User: The target is 2-amino-4-hydroxy-6-hydroxymethyldihydropteridine pyrophosphokinase from Verrucomicrobiota.

Target sequence: MRAGIALGSNLGDRLANLRRARALVLAMPGVSAPVIDSRVYETEPVQSGPDAGAYLNTVIEVEYEGQPITLLDGLQHIEAELGRPSKRPRNAPRTIDLDILYAGNLVLSNEEVVIPHPRLHQRRFVLTPLADIRPDLILPGQQLPVSTLLSALIDPSGVELYSENWI

Starting minibinder: QKKSRAELRQELRRMLRRALGDDASDEEIDKIVDKALDLASKRRFSSYREFFDAFMAENPDYDDEDIAIFFYFVFRLLNR

Predicted structure:
Amino acid sequence: MRAGIALGSNLGDRLANLRRARALVLAMPGVSAPVIDSRVYETEPVQSGPDAGAYLNTVIEVEYEGQPITLLDGLQHIEAELGRPSKRPRNAPRTIDLDILYAGNLVLSNEEVVIPHPRLHQRRFVLTPLADIRPDLILPGQQLPVSTLLSALIDPSGVELYSENWI
Amino acid sequence: QKKSRAELRQELRRMLRRALGDDASDEEIDKIVDKALDLASKRRFSSYREFFDAFMAENPDYDDEDIAIFFYFVFRLLNR
Repeated sequence: MRAGIALGSNLGDRLANLRRARALVLAMPGVSAPVIDSRVYETEPVQSGPDAGAYLNTVIEVEYEGQPITLLDGLQHIEAELGRPSKRPRNAPRTIDLDILYAGNLVLSNEEVVIPHPRLHQRRFVLTPLADIRPDLILPGQQLPVSTLLSALIDPSGVELYSENWI
Repeated sequence: QKKSRAELRQELRRMLRRALGDDASDEEIDKIVDKALDLASKRRFSSYREFFDAFMAENPDYDDEDIAIFFYFVFRLLNR
């Protein structure tokens, strides 16, 4: 099945963090080519704390063979390991956000698991990069294509192209 | 689904190369893969954490997030 994965980083070397997370996703059992990458976008920060920074956001689409819950568990494990406070103070933080946008036509929603994430279709930082690769896609639980959802979006967040090539 | 050790080794090498990219030599890749396989052949592990902690007890200098994630992937492959 085709699986769409959103990647976000707002700390440290954000572009390097996106590249590393992509490499680890591609190393995951059941994940294979073809891989389709969006461009990278910068989203305005929603908070102004001393560690707050603008997000870099991108979307990748991969081939996945396996259970969608197993994909989610793998992505959560990558997030947990890269976001773990380092006992090695010489290593920079590598915090990453990884979310499933779609996994075939699957919709799972219970108290423990929500696939796809229930609010990502309402976010400009998701729909903008997703429209790069799948403008005509109708996401699970939606009735309109990604491009139409993006044009009708009421999310006030600023989203700007950061990089056309990041691989 | 009983892969030979040689077939599994090649799959793990490919996986770790994808995780580490060009920053690791083939010698380093082989060393880590062979340590993972040797550890798995000596003992059964009931969880990823037990498996990785056993590796770290013998290899304390490999406290690296990418290697930890690799060991998680290995554990899942071996317990399919």

Model: All structures and binding outcomes here are computed predictions, not measurements.

User: The first trial changes the binder with D63W in a loop and I69K in helix 4. What happens?

Model: The pair is predicted to impair binding severely, leaving no reliable pose. Binder Asp63 only grazes target Arg84, but Ile69 nestles among target Leu24, Ile78, Glu81 and Leu82. Putting a charge into that mostly hydrophobic patch is the likelier problem, though the changes are not separated.

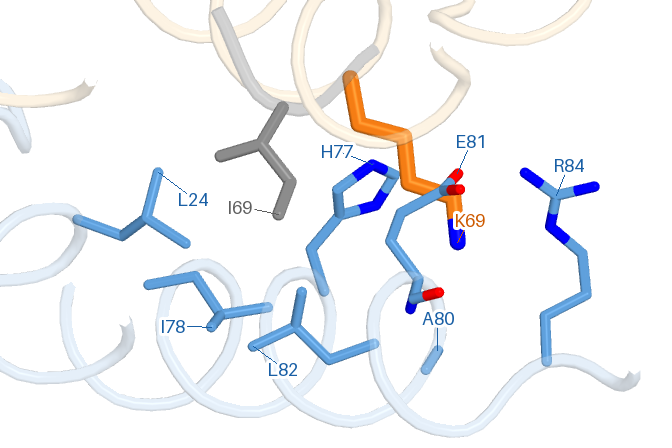
Close-up of I69K near target Leu24, Ile78, Glu81 and Leu82, with the old side chain gray, the new one orange and target residues blue. Here and below, any dashes link polar atoms that lie close in one sampled model; a bond that most other predictions lack is treated as absent in the text.

User: What about A19D in helix 1 with R76Y in helix 4?

Model: This ranks far worse than the incumbent, still the starting design. Binder Ala19 hydrogen-bonds through its backbone to target Arg20, and binder Arg76 to the backbone of target Thr70. Tyrosine may not reproduce the latter bond, but the variant's placement is too uncertain to tell.

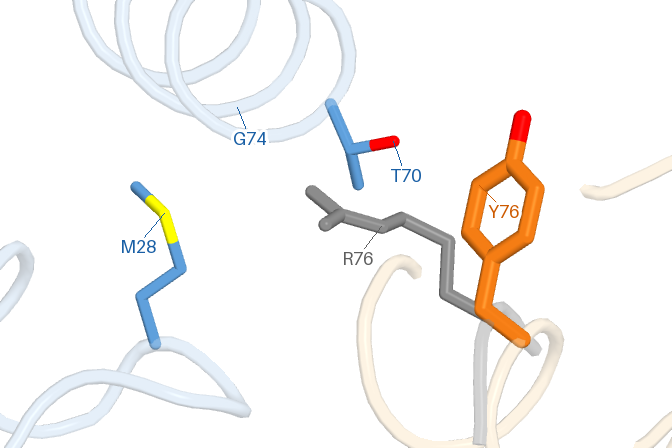
Close-up of R76Y with target Met28, Thr70 and Gly74.

User: And A19K with E65I in helix 4?

Model: The calculation strongly disfavors them and yields no dependable complex. Binder Glu65 lies against target Glu81 and forms a salt bridge with target Arg88, which isoleucine cannot do. Lysine at 19 could also be repelled by target Arg20. Neither explanation is isolated.

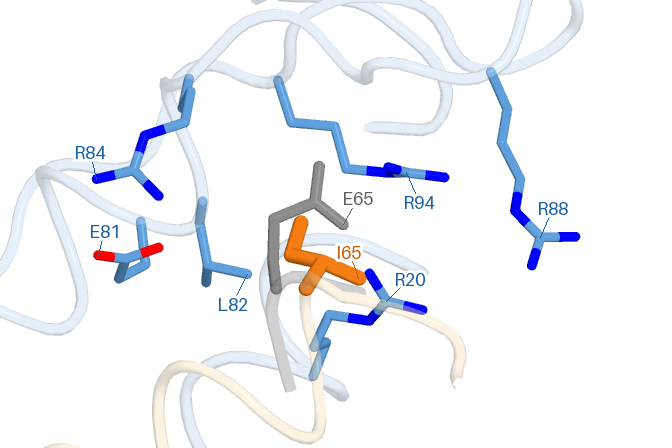
Close-up of E65I with target Glu81, Arg88 and Arg94.

User: How do D63N and D66Q, in the loop and helix 4, fare?

Model: The variant is predicted to bind much more weakly, with no trustworthy pose. Binder Asp66 forms salt bridges with target Arg20 and Arg94, while Asp63 skims target Arg84. Both amides remove negative charge near arginines, but this does not establish that either charge is required.

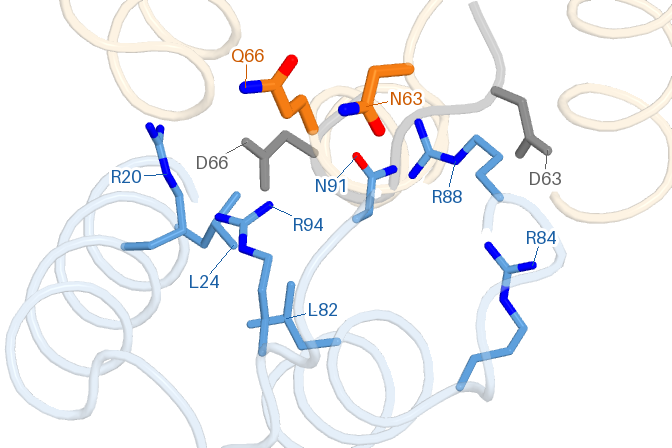
Close-up of D66Q and D63N with target Arg20, Arg84 and Arg94.

User: What does F73G in helix 4 do alongside R80Q at the binder's tail?

Model: Together they are expected to reduce affinity sharply, and the binder finds no clear position. Its Phe73 covers target Ala27, Met28, Pro29 and Ile78, whereas its Arg80 is peripheral. Glycine removes the ring and tends to destabilize helices, making it the more plausible cause.

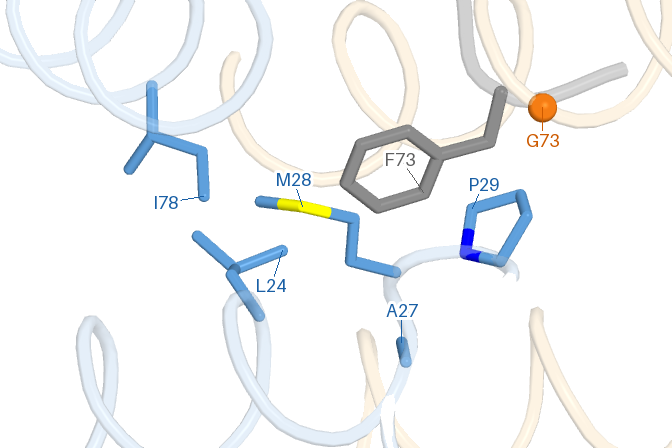
Close-up of F73G with target Ala27, Met28, Pro29 and Ile78.

User: How about K31R in helix 2 and A68S in helix 4?

Model: These are predicted to improve binding, and both enter the incumbent. Binder Ala68 only brushes target Glu81, while serine donates a hydrogen bond to it. Position 31 has no lasting target contact either way, so the hydroxyl probably helps, although it is not tested alone. The bond from binder Ala19 to target Arg20 disappears.

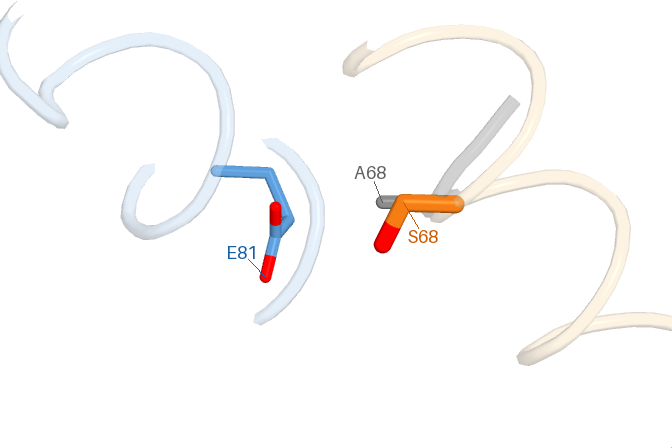
Close-up of A68S with target Glu81.

User: What comes of M15F in helix 1 and R49Q in helix 3?

Model: The design ranks far worse and cannot be placed with confidence. Binder Met15 rests on target Ala27 and Pro29, where a rigid ring may fit less well than a flexible chain. Binder Arg49 makes only slight contact with target Glu81 in this incumbent, but its loss could still contribute.

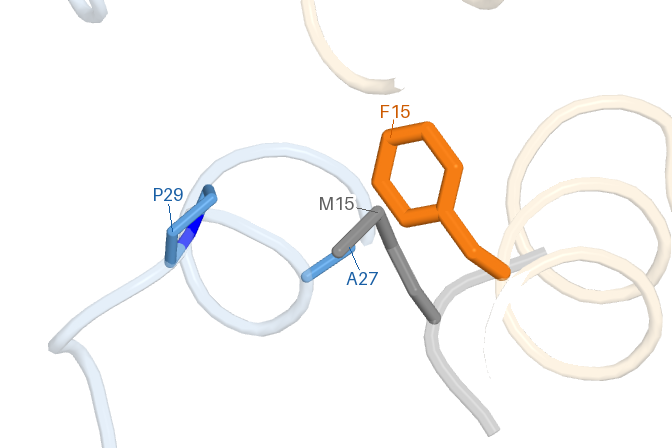
Close-up of M15F with target Ala27 and Pro29.

User: And G21M, in the loop after helix 1, with E65P?

Model: This pair is expected to enhance affinity greatly and is carried forward. Binder Gly21 has no stable contact, but methionine reaches target Arg20 and Ala23. Binder Glu65, by now paired with target Arg94, gives way to a proline lying against target Glu81 and Asn91. Hydrogen bonds return from binder Ala19 to target Arg20 and from binder Tyr48 to target Glu81.

Methionine may bury extra surface, while proline may steady the beginning of helix 4 in a way isoleucine would not. Their shares are unknown.

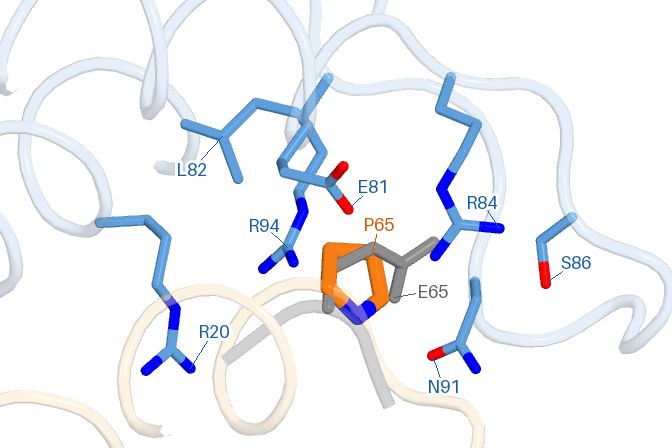
Close-up of E65P with target Glu81, Asn91 and Arg94.

User: What about D63A, D66E and, also in helix 4, Y72G?

Model: They rank about level with the incumbent, which stays. Binder position 63 loses the salt bridge it now has with target Arg84, and Gly72 gives up most of tyrosine's contact with target His77. Glu66 keeps the bridges to target Arg20 and Arg94 and also reaches target Leu24. The losses may be minor, or offset by this and added contacts from binder Tyr48, Pro65 and Ile69.

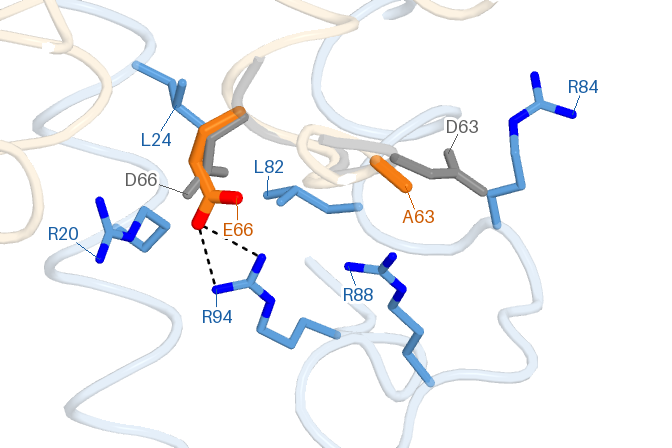
Close-up of D66E and D63A with target Arg20, Leu24, Arg84 and Arg94.

User: Suppose L20Q in helix 1 joins I69M and L77F in helix 4?

Model: Binding is predicted to be much weaker. Binder Met69 meets the same target residues as isoleucine, position 77 stays marginal at target Pro29, and Gln20 gains a backbone hydrogen bond to target Arg20. The cost may lie elsewhere: despite new contacts with target Ser86 and Asp73, the binder loses the links from its Met21 to target Ala23, Asp23 to target Arg20, and Tyr48 to target Glu81.

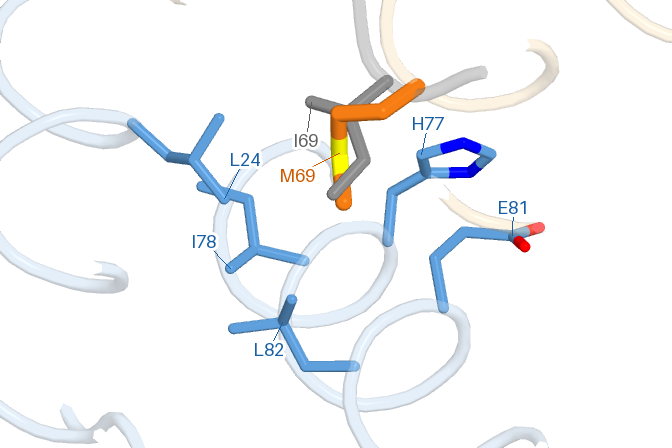
Close-up of I69M with target Leu24, Ile78, Glu81 and Leu82.

User: How does the loop change D61G do with I69V?

Model: Predicted binding is essentially unchanged, so neither is adopted. Binder position 61 only grazes target Arg88 in both forms. Val69 no longer reaches target Leu82 but keeps Leu24, Ile78 and Glu81, suggesting that a smaller branched hydrophobe suffices.

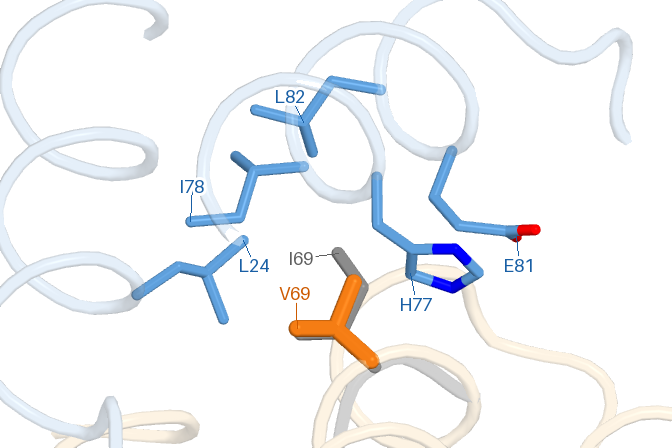
Close-up of I69V with target Leu24, Ile78, Glu81 and Leu82.

User: And M21L with L77R?

Model: The calculation disfavors this combination. Binder Leu21 touches target Arg20 but misses Ala23, perhaps lacking methionine's reach, while Arg77 stays at the fringe by target Pro29. Some packing appears elsewhere, but binder Asp23 loses its salt bridge to target Arg20, and binder Tyr48 its hydrogen bond to target Glu81.

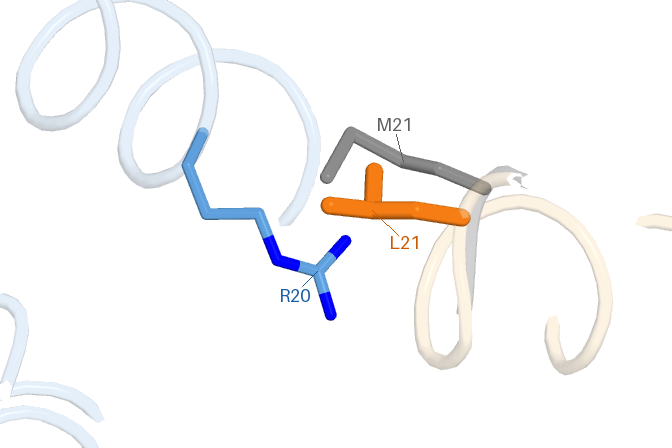
Close-up of M21L with target Arg20.

User: What happens with D23F in the loop after helix 1, D64N just before helix 4, and Y72R?

Model: Affinity is expected to fall steeply, and no convincing pose emerges. Phenylalanine cannot replace binder Asp23's salt bridge with target Arg20, and arginine at 72 removes the ring lying against target His77. Binder Asp64 has only a glancing contact with target Asn91.

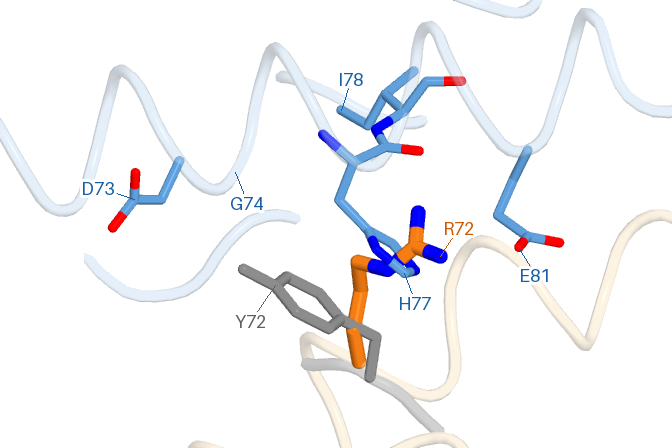
Close-up of Y72R with target Asp73, Gly74 and His77.

User: What if Y72R comes with D23Q and D61Q instead?

Model: This also ranks far worse, with an unresolved pose. Glutamine is polar but lacks the charge that pairs binder Asp23 with target Arg20, while binder Asp61 is marginal. Both trials remove Asp23 and introduce Arg72, so the causes cannot be separated. Since an earlier variant tolerates Gly72, losing the ring alone seems an insufficient explanation.

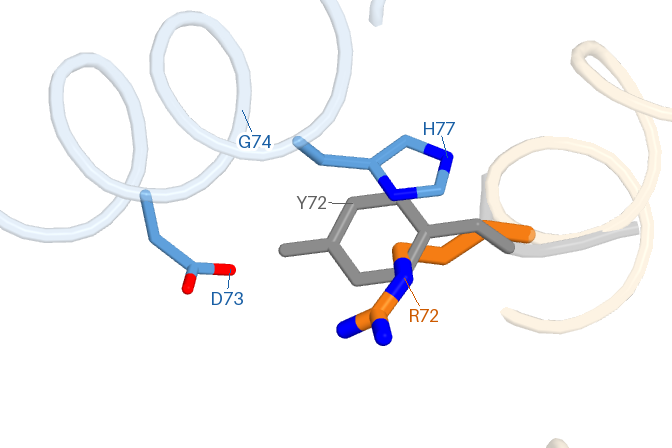
Close-up of Y72R beside target Asp73, Gly74 and His77.

User: How about L20N with D63N?

Model: These are predicted to impair binding greatly. Binder Asn63 reduces the salt bridge with target Arg84 to a hydrogen bond, although the Ala63 variant copes without that bridge. Binder Asn20, like leucine, scarcely contacts target Arg20. Yet the same Met21, Asp23 and Tyr48 links vanish from the binder as in the L20Q trial, so Leu20 may help hold the neighboring loop in place.

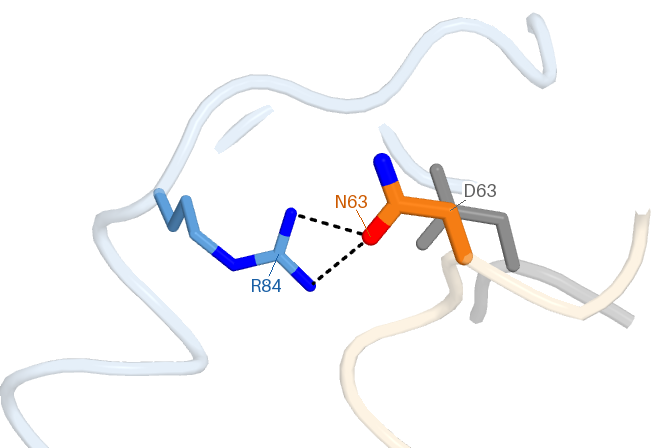
Close-up of D63N with target Arg84.

User: And R18Q in helix 1 with D66V and L77T?

Model: The variant is predicted to bind more tightly and becomes the incumbent. Binder Gln18 gives up arginine's hydrogen bond to the backbone of target Leu26, resting instead against Leu26 and Ala27. Binder Val66 still touches target Arg20 but loses the salt bridges to Arg20 and Arg94, and Thr77 remains peripheral. Binder Pro60 gains a backbone hydrogen bond to target Arg88. These contacts do not clearly explain the gain, but the charge at 66 is evidently dispensable here.

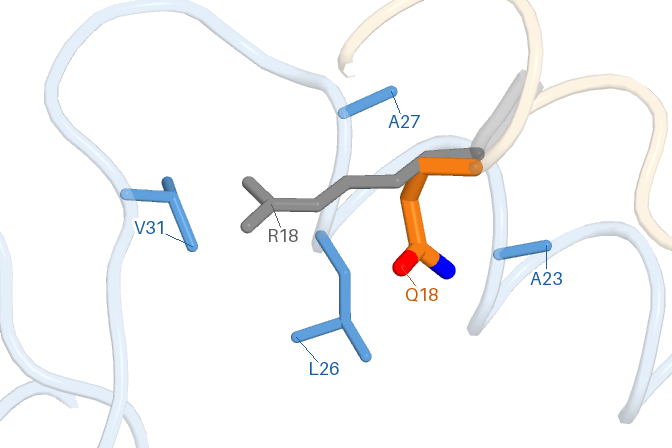
Close-up of R18Q with target Ala23, Leu26 and Ala27.

User: Which design is best overall, and what does this target want?

Model: The best carries R18Q, G21M, K31R, E65P, D66V, A68S and L77T. It ranks far better than the start and has a confidently predicted interface.

Its sequence: QKKSRAELRQELRRMLRQALMDDASDEEIDRIVDKALDLASKRRFSSYREFFDAFMAENPDYDDPVISIFFYFVFRTLNR

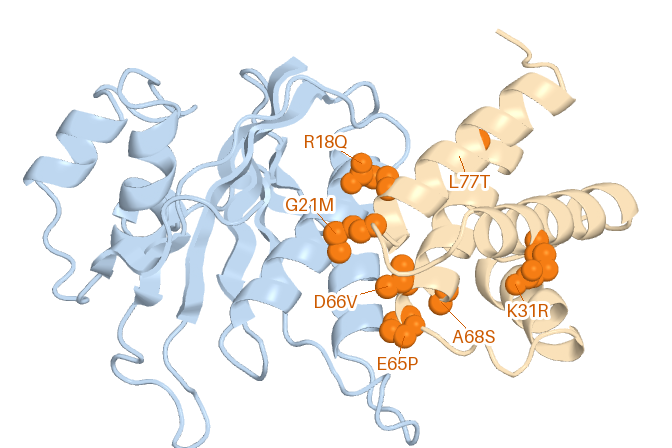
The whole final complex, with the target pale blue, the binder pale orange and side chains that differ from the start as orange spheres.

The predictions favor a hydrophobic center: isoleucine or valine at binder position 69 against target Leu24 and Ile78, with binder Phe73 and Met15 covering target Ala27 and Pro29. Around target Arg20, they favor binder Ala19 for its backbone bond, Met21 for its reach and Asp23 for its charge. Target Glu81 suits hydroxyl donors at binder positions 48 and 68, with Pro65 alongside. Position 66 need not be acidic, and position 72 need not be aromatic.

They argue against charge at binder positions 19 and 69, amides at 20, asparagine at 63, phenylalanine at 15, glycine at 73, and replacing Asp23 together with introducing Arg72. Every trial combines changes, so these individual preferences remain inferences.